# Antibody variants against a DUF2200 domain-containing protein

The target is a DUF2200 domain-containing protein, possibly one domain of a longer chain. Its site combines two stretches of helix and loop, one near the N-terminus and one near the middle of the sequence. All structures and binding effects here are computed, and none comes from an experiment.

Target sequence: MHRIFTTSFASVYPHYVTKVEGKGRTKAELHEVIEWLTGFDEAALAAHLDAGTTFADFFAAATINPNAALITGSVCGVKVQEVEDPLMRQIRYLDKLVDELAKGRPMAKILRHP

Starting antibody Fv: VH: QVQLQESGPGLVKPSETLSLTCTVSGFSGSPASDHWVRQAPGKGLEWLGVITYVRSTYYNTPFTSRLTISVDTSKNQFSLKLSSVTAADTAVYYCARNELDGRIHWGQGTLVTVSS VL: EIVLTQSPDFQSVTPKEKVTITCRASQSVSNELHWYQQKPDQSPKLLIKHASTLESGIPSRFSGSGSGTDFTLTINSLEAEDAATYYCQQNSEIPWTFGQGTKLEIK

This is the structural model for those sequences.
Amino acid sequence: MHRIFTTSFASVYPHYVTKVEGKGRTKAELHEVIEWLTGFDEAALAAHLDAGTTFADFFAAATINPNAALITGSVCGVKVQEVEDPLMRQIRYLDKLVDELAKGRPMAKILRHP
Amino acid sequence: QVQLQESGPGLVKPSETLSLTCTVSGFSGSPASDHWVRQAPGKGLEWLGVITYVRSTYYNTPFTSRLTISVDTSKNQFSLKLSSVTAADTAVYYCARNELDGRIHWGQGTLVTVSS
Amino acid sequence: EIVLTQSPDFQSVTPKEKVTITCRASQSVSNELHWYQQKPDQSPKLLIKHASTLESGIPSRFSGSGSGTDFTLTINSLEAEDAATYYCQQNSEIPWTFGQGTKLEIK
Repeated sequence: MHRIFTTSFASVYPHYVTKVEGKGRTKAELHEVIEWLTGFDEAALAAHLDAGTTFADFFAAATINPNAALITGSVCGVKVQEVEDPLMRQIRYLDKLVDELAKGRPMAKILRHP
Repeated sequence: QVQLQESGPGLVKPSETLSLTCTVSGFSGSPASDHWVRQAPGKGLEWLGVITYVRSTYYNTPFTSRLTISVDTSKNQFSLKLSSVTAADTAVYYCARNELDGRIHWGQGTLVTVSS
Repeated sequence: EIVLTQSPDFQSVTPKEKVTITCRASQSVSNELHWYQQKPDQSPKLLIKHASTLESGIPSRFSGSGSGTDFTLTINSLEAEDAATYYCQQNSEIPWTFGQGTKLEIK
């Protein structure tokens, strides 16, 4: 079992915020990406942050956007479409989208559509 | 208002299974994770484990082979079973409910003594 | 496992004085550090959540600060009712852990 699975989402979330804000993007755009991927609204995201929900339980509670399957490419040297473990793949989807946001990709390209 | 009450035998013989139930009343309807924490006499707090609102269970490392936490939603209860107990398992046992809205509720605690 | 080390273990204090208790984590816990008060024969009571957020109903003389590995609980004007044992607790990762406790007594 990968250590990230039992790490709280809230303990990593500030690193996502720092990454995107350091590149001139906003926390609101980060939340839009998270909410698109997970199906959470702002209240649900806030609740998970407050409760210290683990990554495993965070993604277990999510309704993953069906267009997440269109997410391809590398993040941290890993091709996300090649990750076999479903939970790890969902985490890598989020990592990939946050990386794209930090690299200045337009939101319309980040939020996949057919 | 949410209230928690531990129940179960106060005395358990060595090598037997310690079994406790936490009854939750005043249920808020909010999803929650349910925890067990214990405190040996004169000692600090020790987290035992949790059953989360998606029914994942996580146990503190020393207890992974002996501890089971379960939930009965029809009775608004969650339970602890600790097998093969010794005198070192003598403690006050607390149940706690951590709601997704950030509130945490504690039971009063129940002393369990492991003695022959 | 994340070890939380509190300092001091014990402190005898005069009413109305300022009290500072520290908690040091063996690795970063971000802001996922919480403070509890426990009086004899009572269950723990949450005082401060997420390092610095005062729990509803807790007197404003209690405050918390810090992030990462170093955290502080402060009582700005000690009252007799504050005699208790204080614990820090992290939920940054499983297993969740508590500090060893700091016992405050009134002189």

Binder residues are marked HC (heavy chain) or LC (light chain), and unmarked residues belong to the target. Numbering is sequential along each chain.

At the start, CDR-H2 gathers around D57 and H48, CDR-H3 and CDR-L2 meet the A47 to D50 stretch, and CDR-L1 and CDR-L3 follow T6 to S11. Each variant is built on and compared with the working design, the best one so far.

## CDR-L3 and CDR-H3

Predicted engagement of the target by the LC N91D variant wanes. The asparagine lightly contacts S8, A51 and G52, while the aspartate variant cannot be placed reliably. A charge may be poorly accommodated beside these neutral residues, and LC N91 stays.

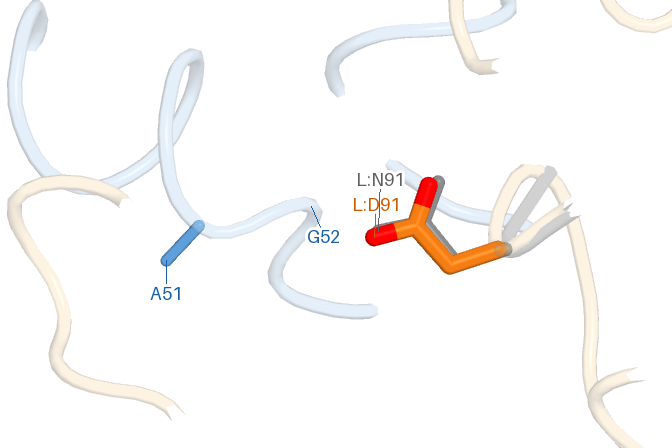
LC N91D overlaid on the earlier pose near A51 and G52, with the old side chain gray, the new one orange and target residues blue. Here and below, any dashes link polar atoms that lie close in one sampled model; only those that persist from model to model count as bonds in the text.

For the binder carrying HC D101G, modelled association is strongly favored over the working design. The aspartate grazes D50, whereas the glycine makes a backbone-to-backbone hydrogen bond with A47. HC N98 gains a bond to the A51 backbone and LC I94 reaches T54, though HC G102 loses its bond to D50. Relief of repulsion between two acids is a plausible cause, and the edit is kept.

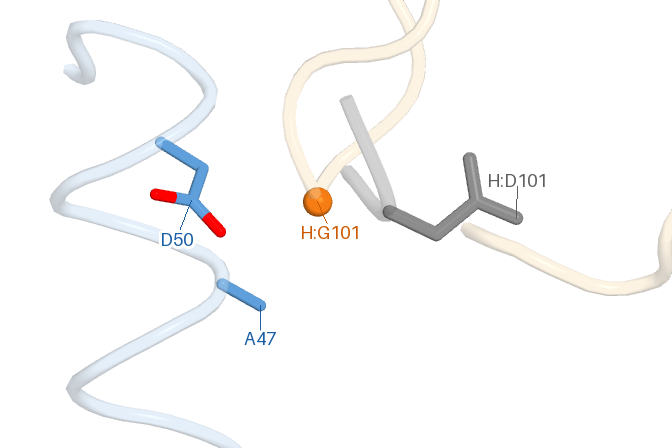
HC D101G beside target A47 and D50.

With LC I94M, the binder likely ranks above the working design. Both residues bond backbone to backbone with T6, but methionine rests against T6 and T54, where isoleucine now covers only T54. HC Y58 also gains packing and a hydrogen bond at T54. The longer, flexible side chain seems to fit both threonines, and it is carried forward.

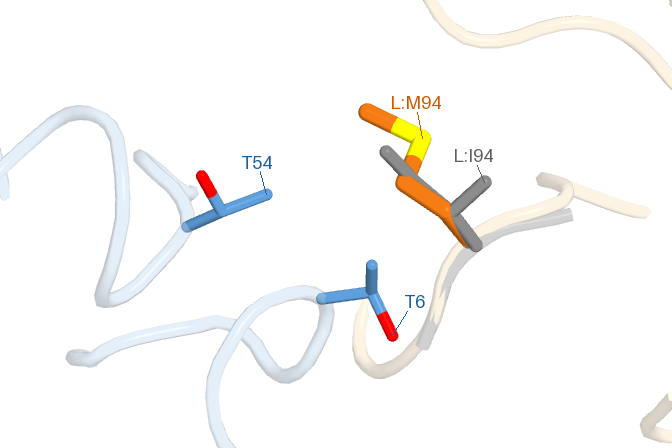
LC I94M with target T6 and T54.

## The heavy chain around D50 and D57

Computed engagement falls sharply with HC V54Y. Valine sits against D57 and A61, and the tyrosine variant has no dependable pose. The ring is probably too large for this spot on the helix, so valine stays.

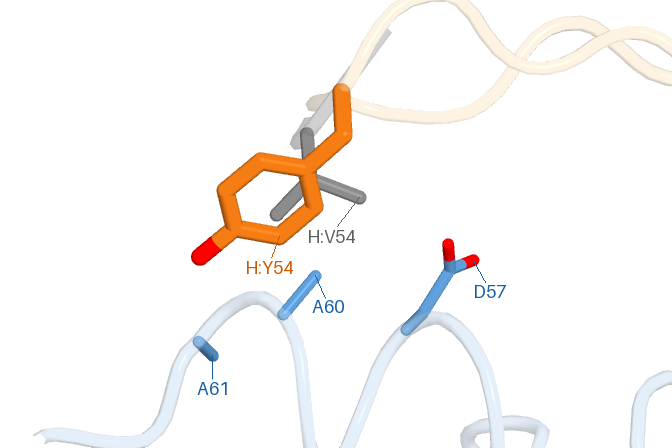
HC V54Y near target D57, A60 and A61.

For the HC N98R variant, predicted association is on par with the working design. Asparagine only brushes A51, while arginine packs against it and forms a salt bridge with D50. LC S92 loses a hydrogen bond to S11, which may offset the gain. The variant is not adopted.

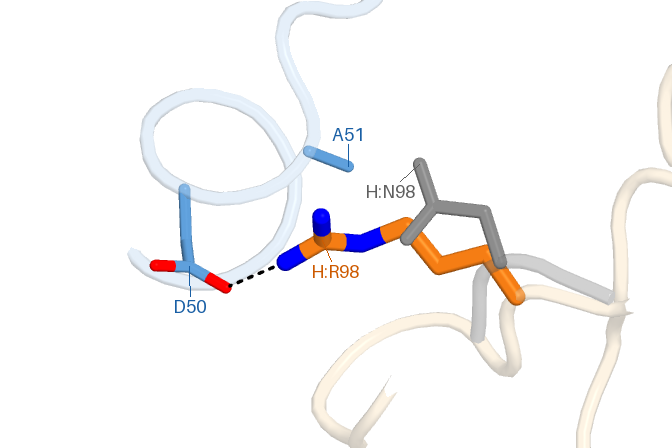
HC N98R beside target D50 and A51.

With HC G101I, the binder likely ranks below the working design. Glycine lightly contacts A47 and D50, and isoleucine only A47. The branched side chain adds no real packing and may restrict the loop, so glycine remains.

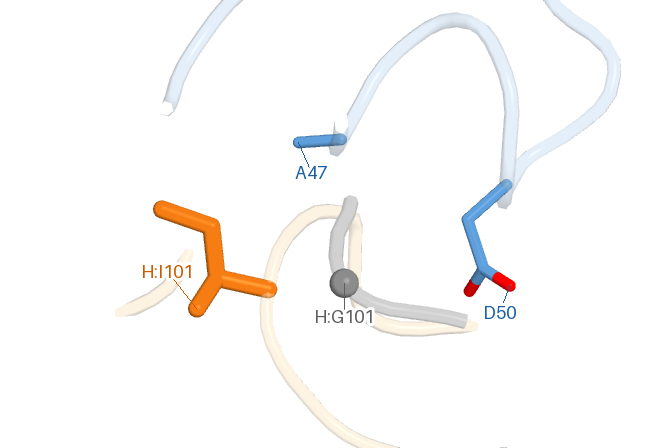
HC G101I with target A47 and D50.

Modelled engagement drops steeply with HC Y58N. Tyrosine lies against T6 and T54 and hydrogen-bonds to T54 and D57, whereas the asparagine variant cannot be positioned with confidence. A short amide presumably cannot span both stretches of the site. Tyrosine is retained.

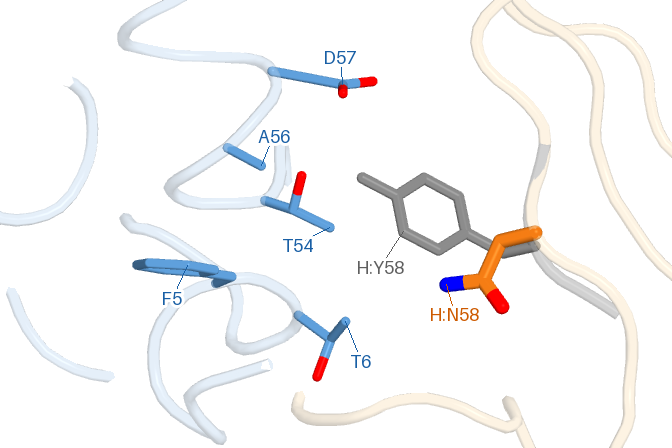
HC Y58N overlaid on the earlier pose, with target F5, T6, T54, A56 and D57.

## CDR-H3 and the light-chain loops

For the binder carrying HC N98R and LC N31T, predicted association is favored over the working design. HC R98 only skims D50 and A51, much as the asparagine skims A51, and neither residue at LC 31 holds a steady target contact. Since the arginine alone makes little difference, LC N31T may contribute, by itself or in combination, but the contacts do not explain how. Both edits are kept.

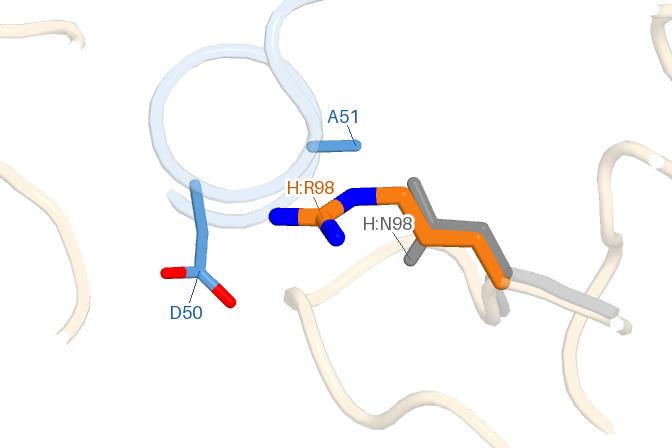
HC N98R in the paired variant, with target D50 and A51.

With HC G101R and LC V29N, the binder likely ranks alongside the working design. Arginine extends glycine's light contact with A47 to D41, A43 and A44, and either residue at LC 29 just grazes S11. LC E93 loses its hold on T6 and T7. A flexible, positive side chain appears tolerable at HC 101, at least in this pairing, but neither edit is adopted.

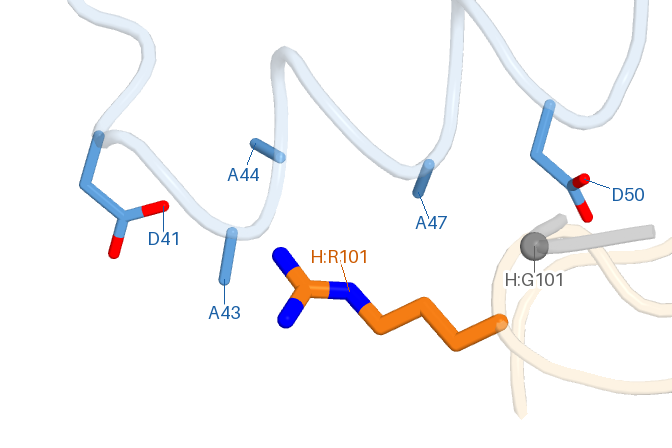
HC G101R near target D41, A43, A44, A47 and D50.

Predicted engagement is essentially unchanged with LC N91S. Serine keeps the faint contacts with S8 and G52 but not A51, and LC M94 loses its packing against T6. Together with the aspartate result, this suggests that the position suits small, neutral polar residues. Asparagine stays.

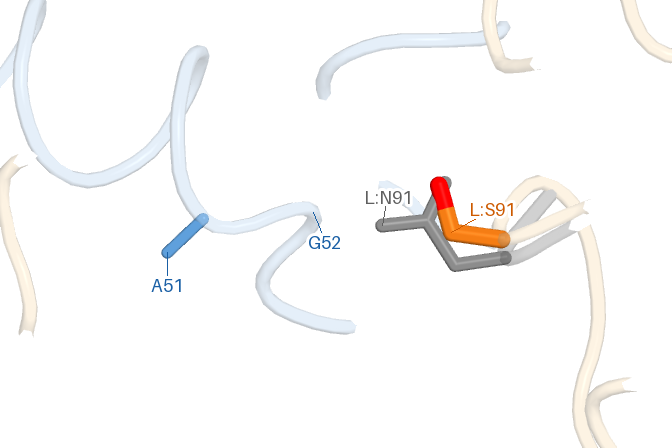
LC N91S beside target A51 and G52.

## CDR-H2 and the N-terminal stretch

For the binder carrying HC Y58I and LC E32Y, modelled association is strongly disfavored relative to the working design. The edits replace the tyrosine that links T6, T54 and D57 and the glutamate that lies against A10 and S11, and no reliable pose results. Losing HC Y58 could suffice, given the asparagine variant, but the two effects cannot be separated. Both edits are dropped.

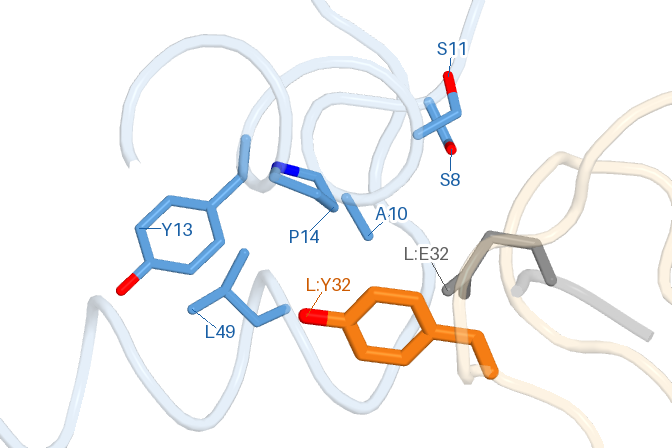
LC E32Y with target S8, A10, S11, Y13, P14 and L49.

With HC Y53L, the binder likely ranks level with the working design. Leucine keeps tyrosine's packing against H48 but gives up the hydrogen bond to it and the contact with A61. Nonpolar contact with H48 may be most of what this position needs. The working design keeps tyrosine.

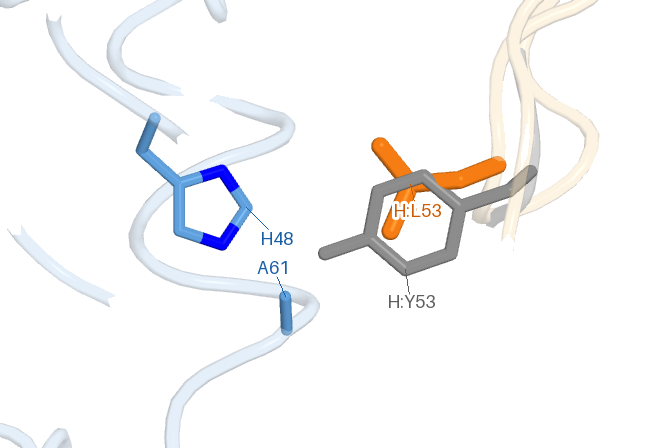
HC Y53L beside target H48 and A61.

Computed engagement by the LC M94H variant weakens. The backbone bond to T6 survives, but methionine's packing against T6 and T54 is gone. LC E93 also loses its contacts with T6 and T7, while LC S92 gains a backbone hydrogen bond to S8. A rigid, polar ring probably fits the threonines less well, so methionine stays.

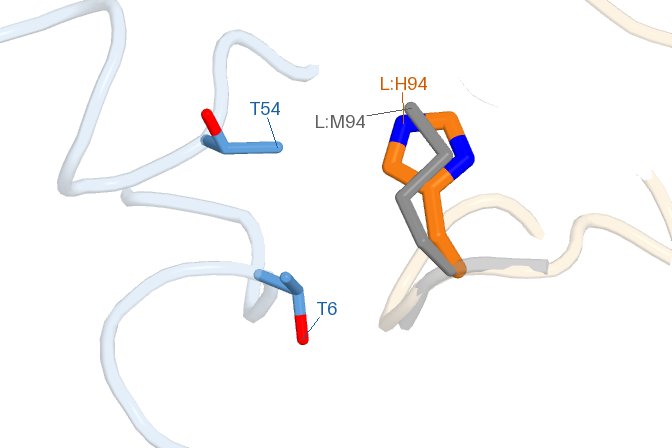
LC M94H with target T6 and T54.

For the HC S56H variant, expected association matches that of the working design. Histidine preserves serine's hydrogen bond to D57 and adds packing against A56 and D57. The shared bond seems to matter more than the extra surface, and serine is retained.

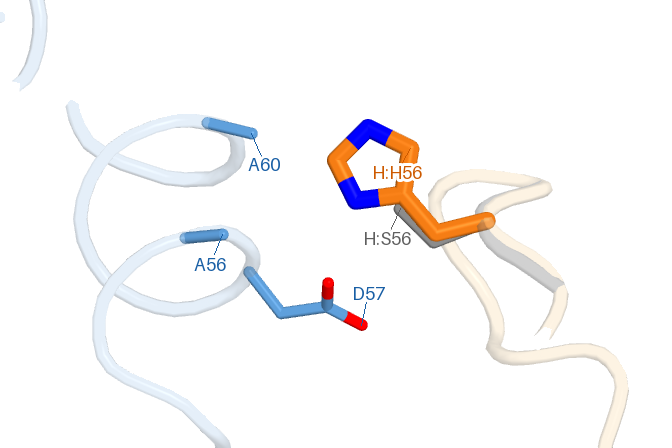
HC S56H near target A56, D57 and A60.

## Acidic side chains in the CDR3 loops

With HC G101D, the binder likely ranks below the working design. Restoring the starting aspartate trades a light contact with A47 for one with D50, and LC S30 loses its hydrogen bond to the S11 backbone. This again fits repulsion between neighboring acids. Glycine stays.

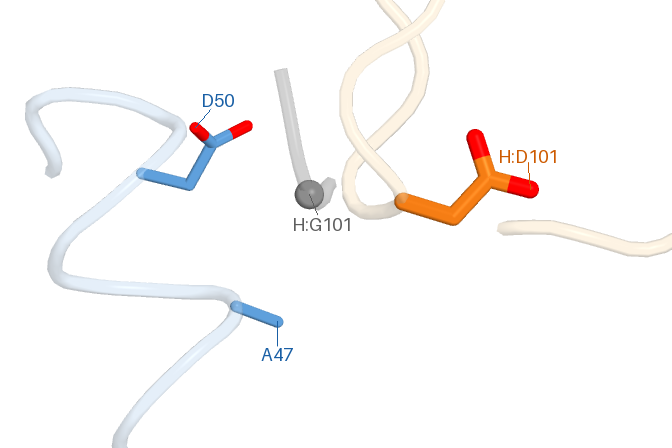
HC G101D beside target A47 and D50.

Predicted engagement by the variant with HC E99G and LC E93D wanes greatly. LC E93 hydrogen-bonds to T6 and T7 and rests against T7, while the shorter aspartate forms a salt bridge with R3 instead. HC 99 has no steady target contact either way, though glycine could loosen CDR-H3. Either edit may be responsible, and neither is kept.

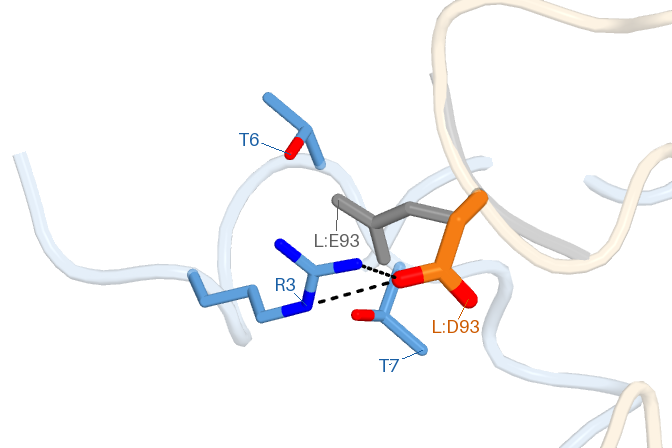
LC E93D with target R3, T6 and T7.

## The whole interface

The best design carries HC D101G, HC N98R, LC N31T and LC I94M. It ranks far above the start in predicted binding, and its interface is modelled with confidence.

Final sequence: VH: QVQLQESGPGLVKPSETLSLTCTVSGFSGSPASDHWVRQAPGKGLEWLGVITYVRSTYYNTPFTSRLTISVDTSKNQFSLKLSSVTAADTAVYYCARRELGGRIHWGQGTLVTVSS VL: EIVLTQSPDFQSVTPKEKVTITCRASQSVSTELHWYQQKPDQSPKLLIKHASTLESGIPSRFSGSGSGTDFTLTINSLEAEDAATYYCQQNSEMPWTFGQGTKLEIK

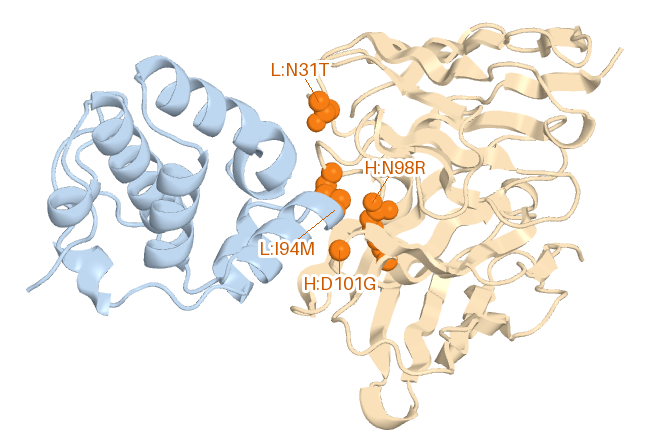
The final complex, with the target pale blue, the binder pale orange and side chains that differ from the start as orange spheres.

Around D57, the predictions favor hydrogen-bond donors at HC 52, 56 and 58. Tyrosine is preferred at HC 58, where it also reaches T6 and T54, while serine or histidine serves at HC 56. Nearby, HC 54 favors compact valine over tyrosine, and HC 53 accepts tyrosine or leucine against H48.

Along T6 to S11, the favored arrangement has backbone hydrogen bonds from LC 92 and 94, a flexible nonpolar methionine at LC 94, and probably the reach of glutamate at LC 93. Near A47 and D50, it has glycine at HC 101 and leucine packing at HC 100, with LC K49 and LC H50 meeting D50 through a salt bridge and hydrogen bonds.

The predictions disfavor aspartate at HC 101 or LC 91, isoleucine at HC 101, histidine at LC 94, and loss of the HC 58 ring. An added salt bridge or extra packing does not by itself ensure better predicted binding.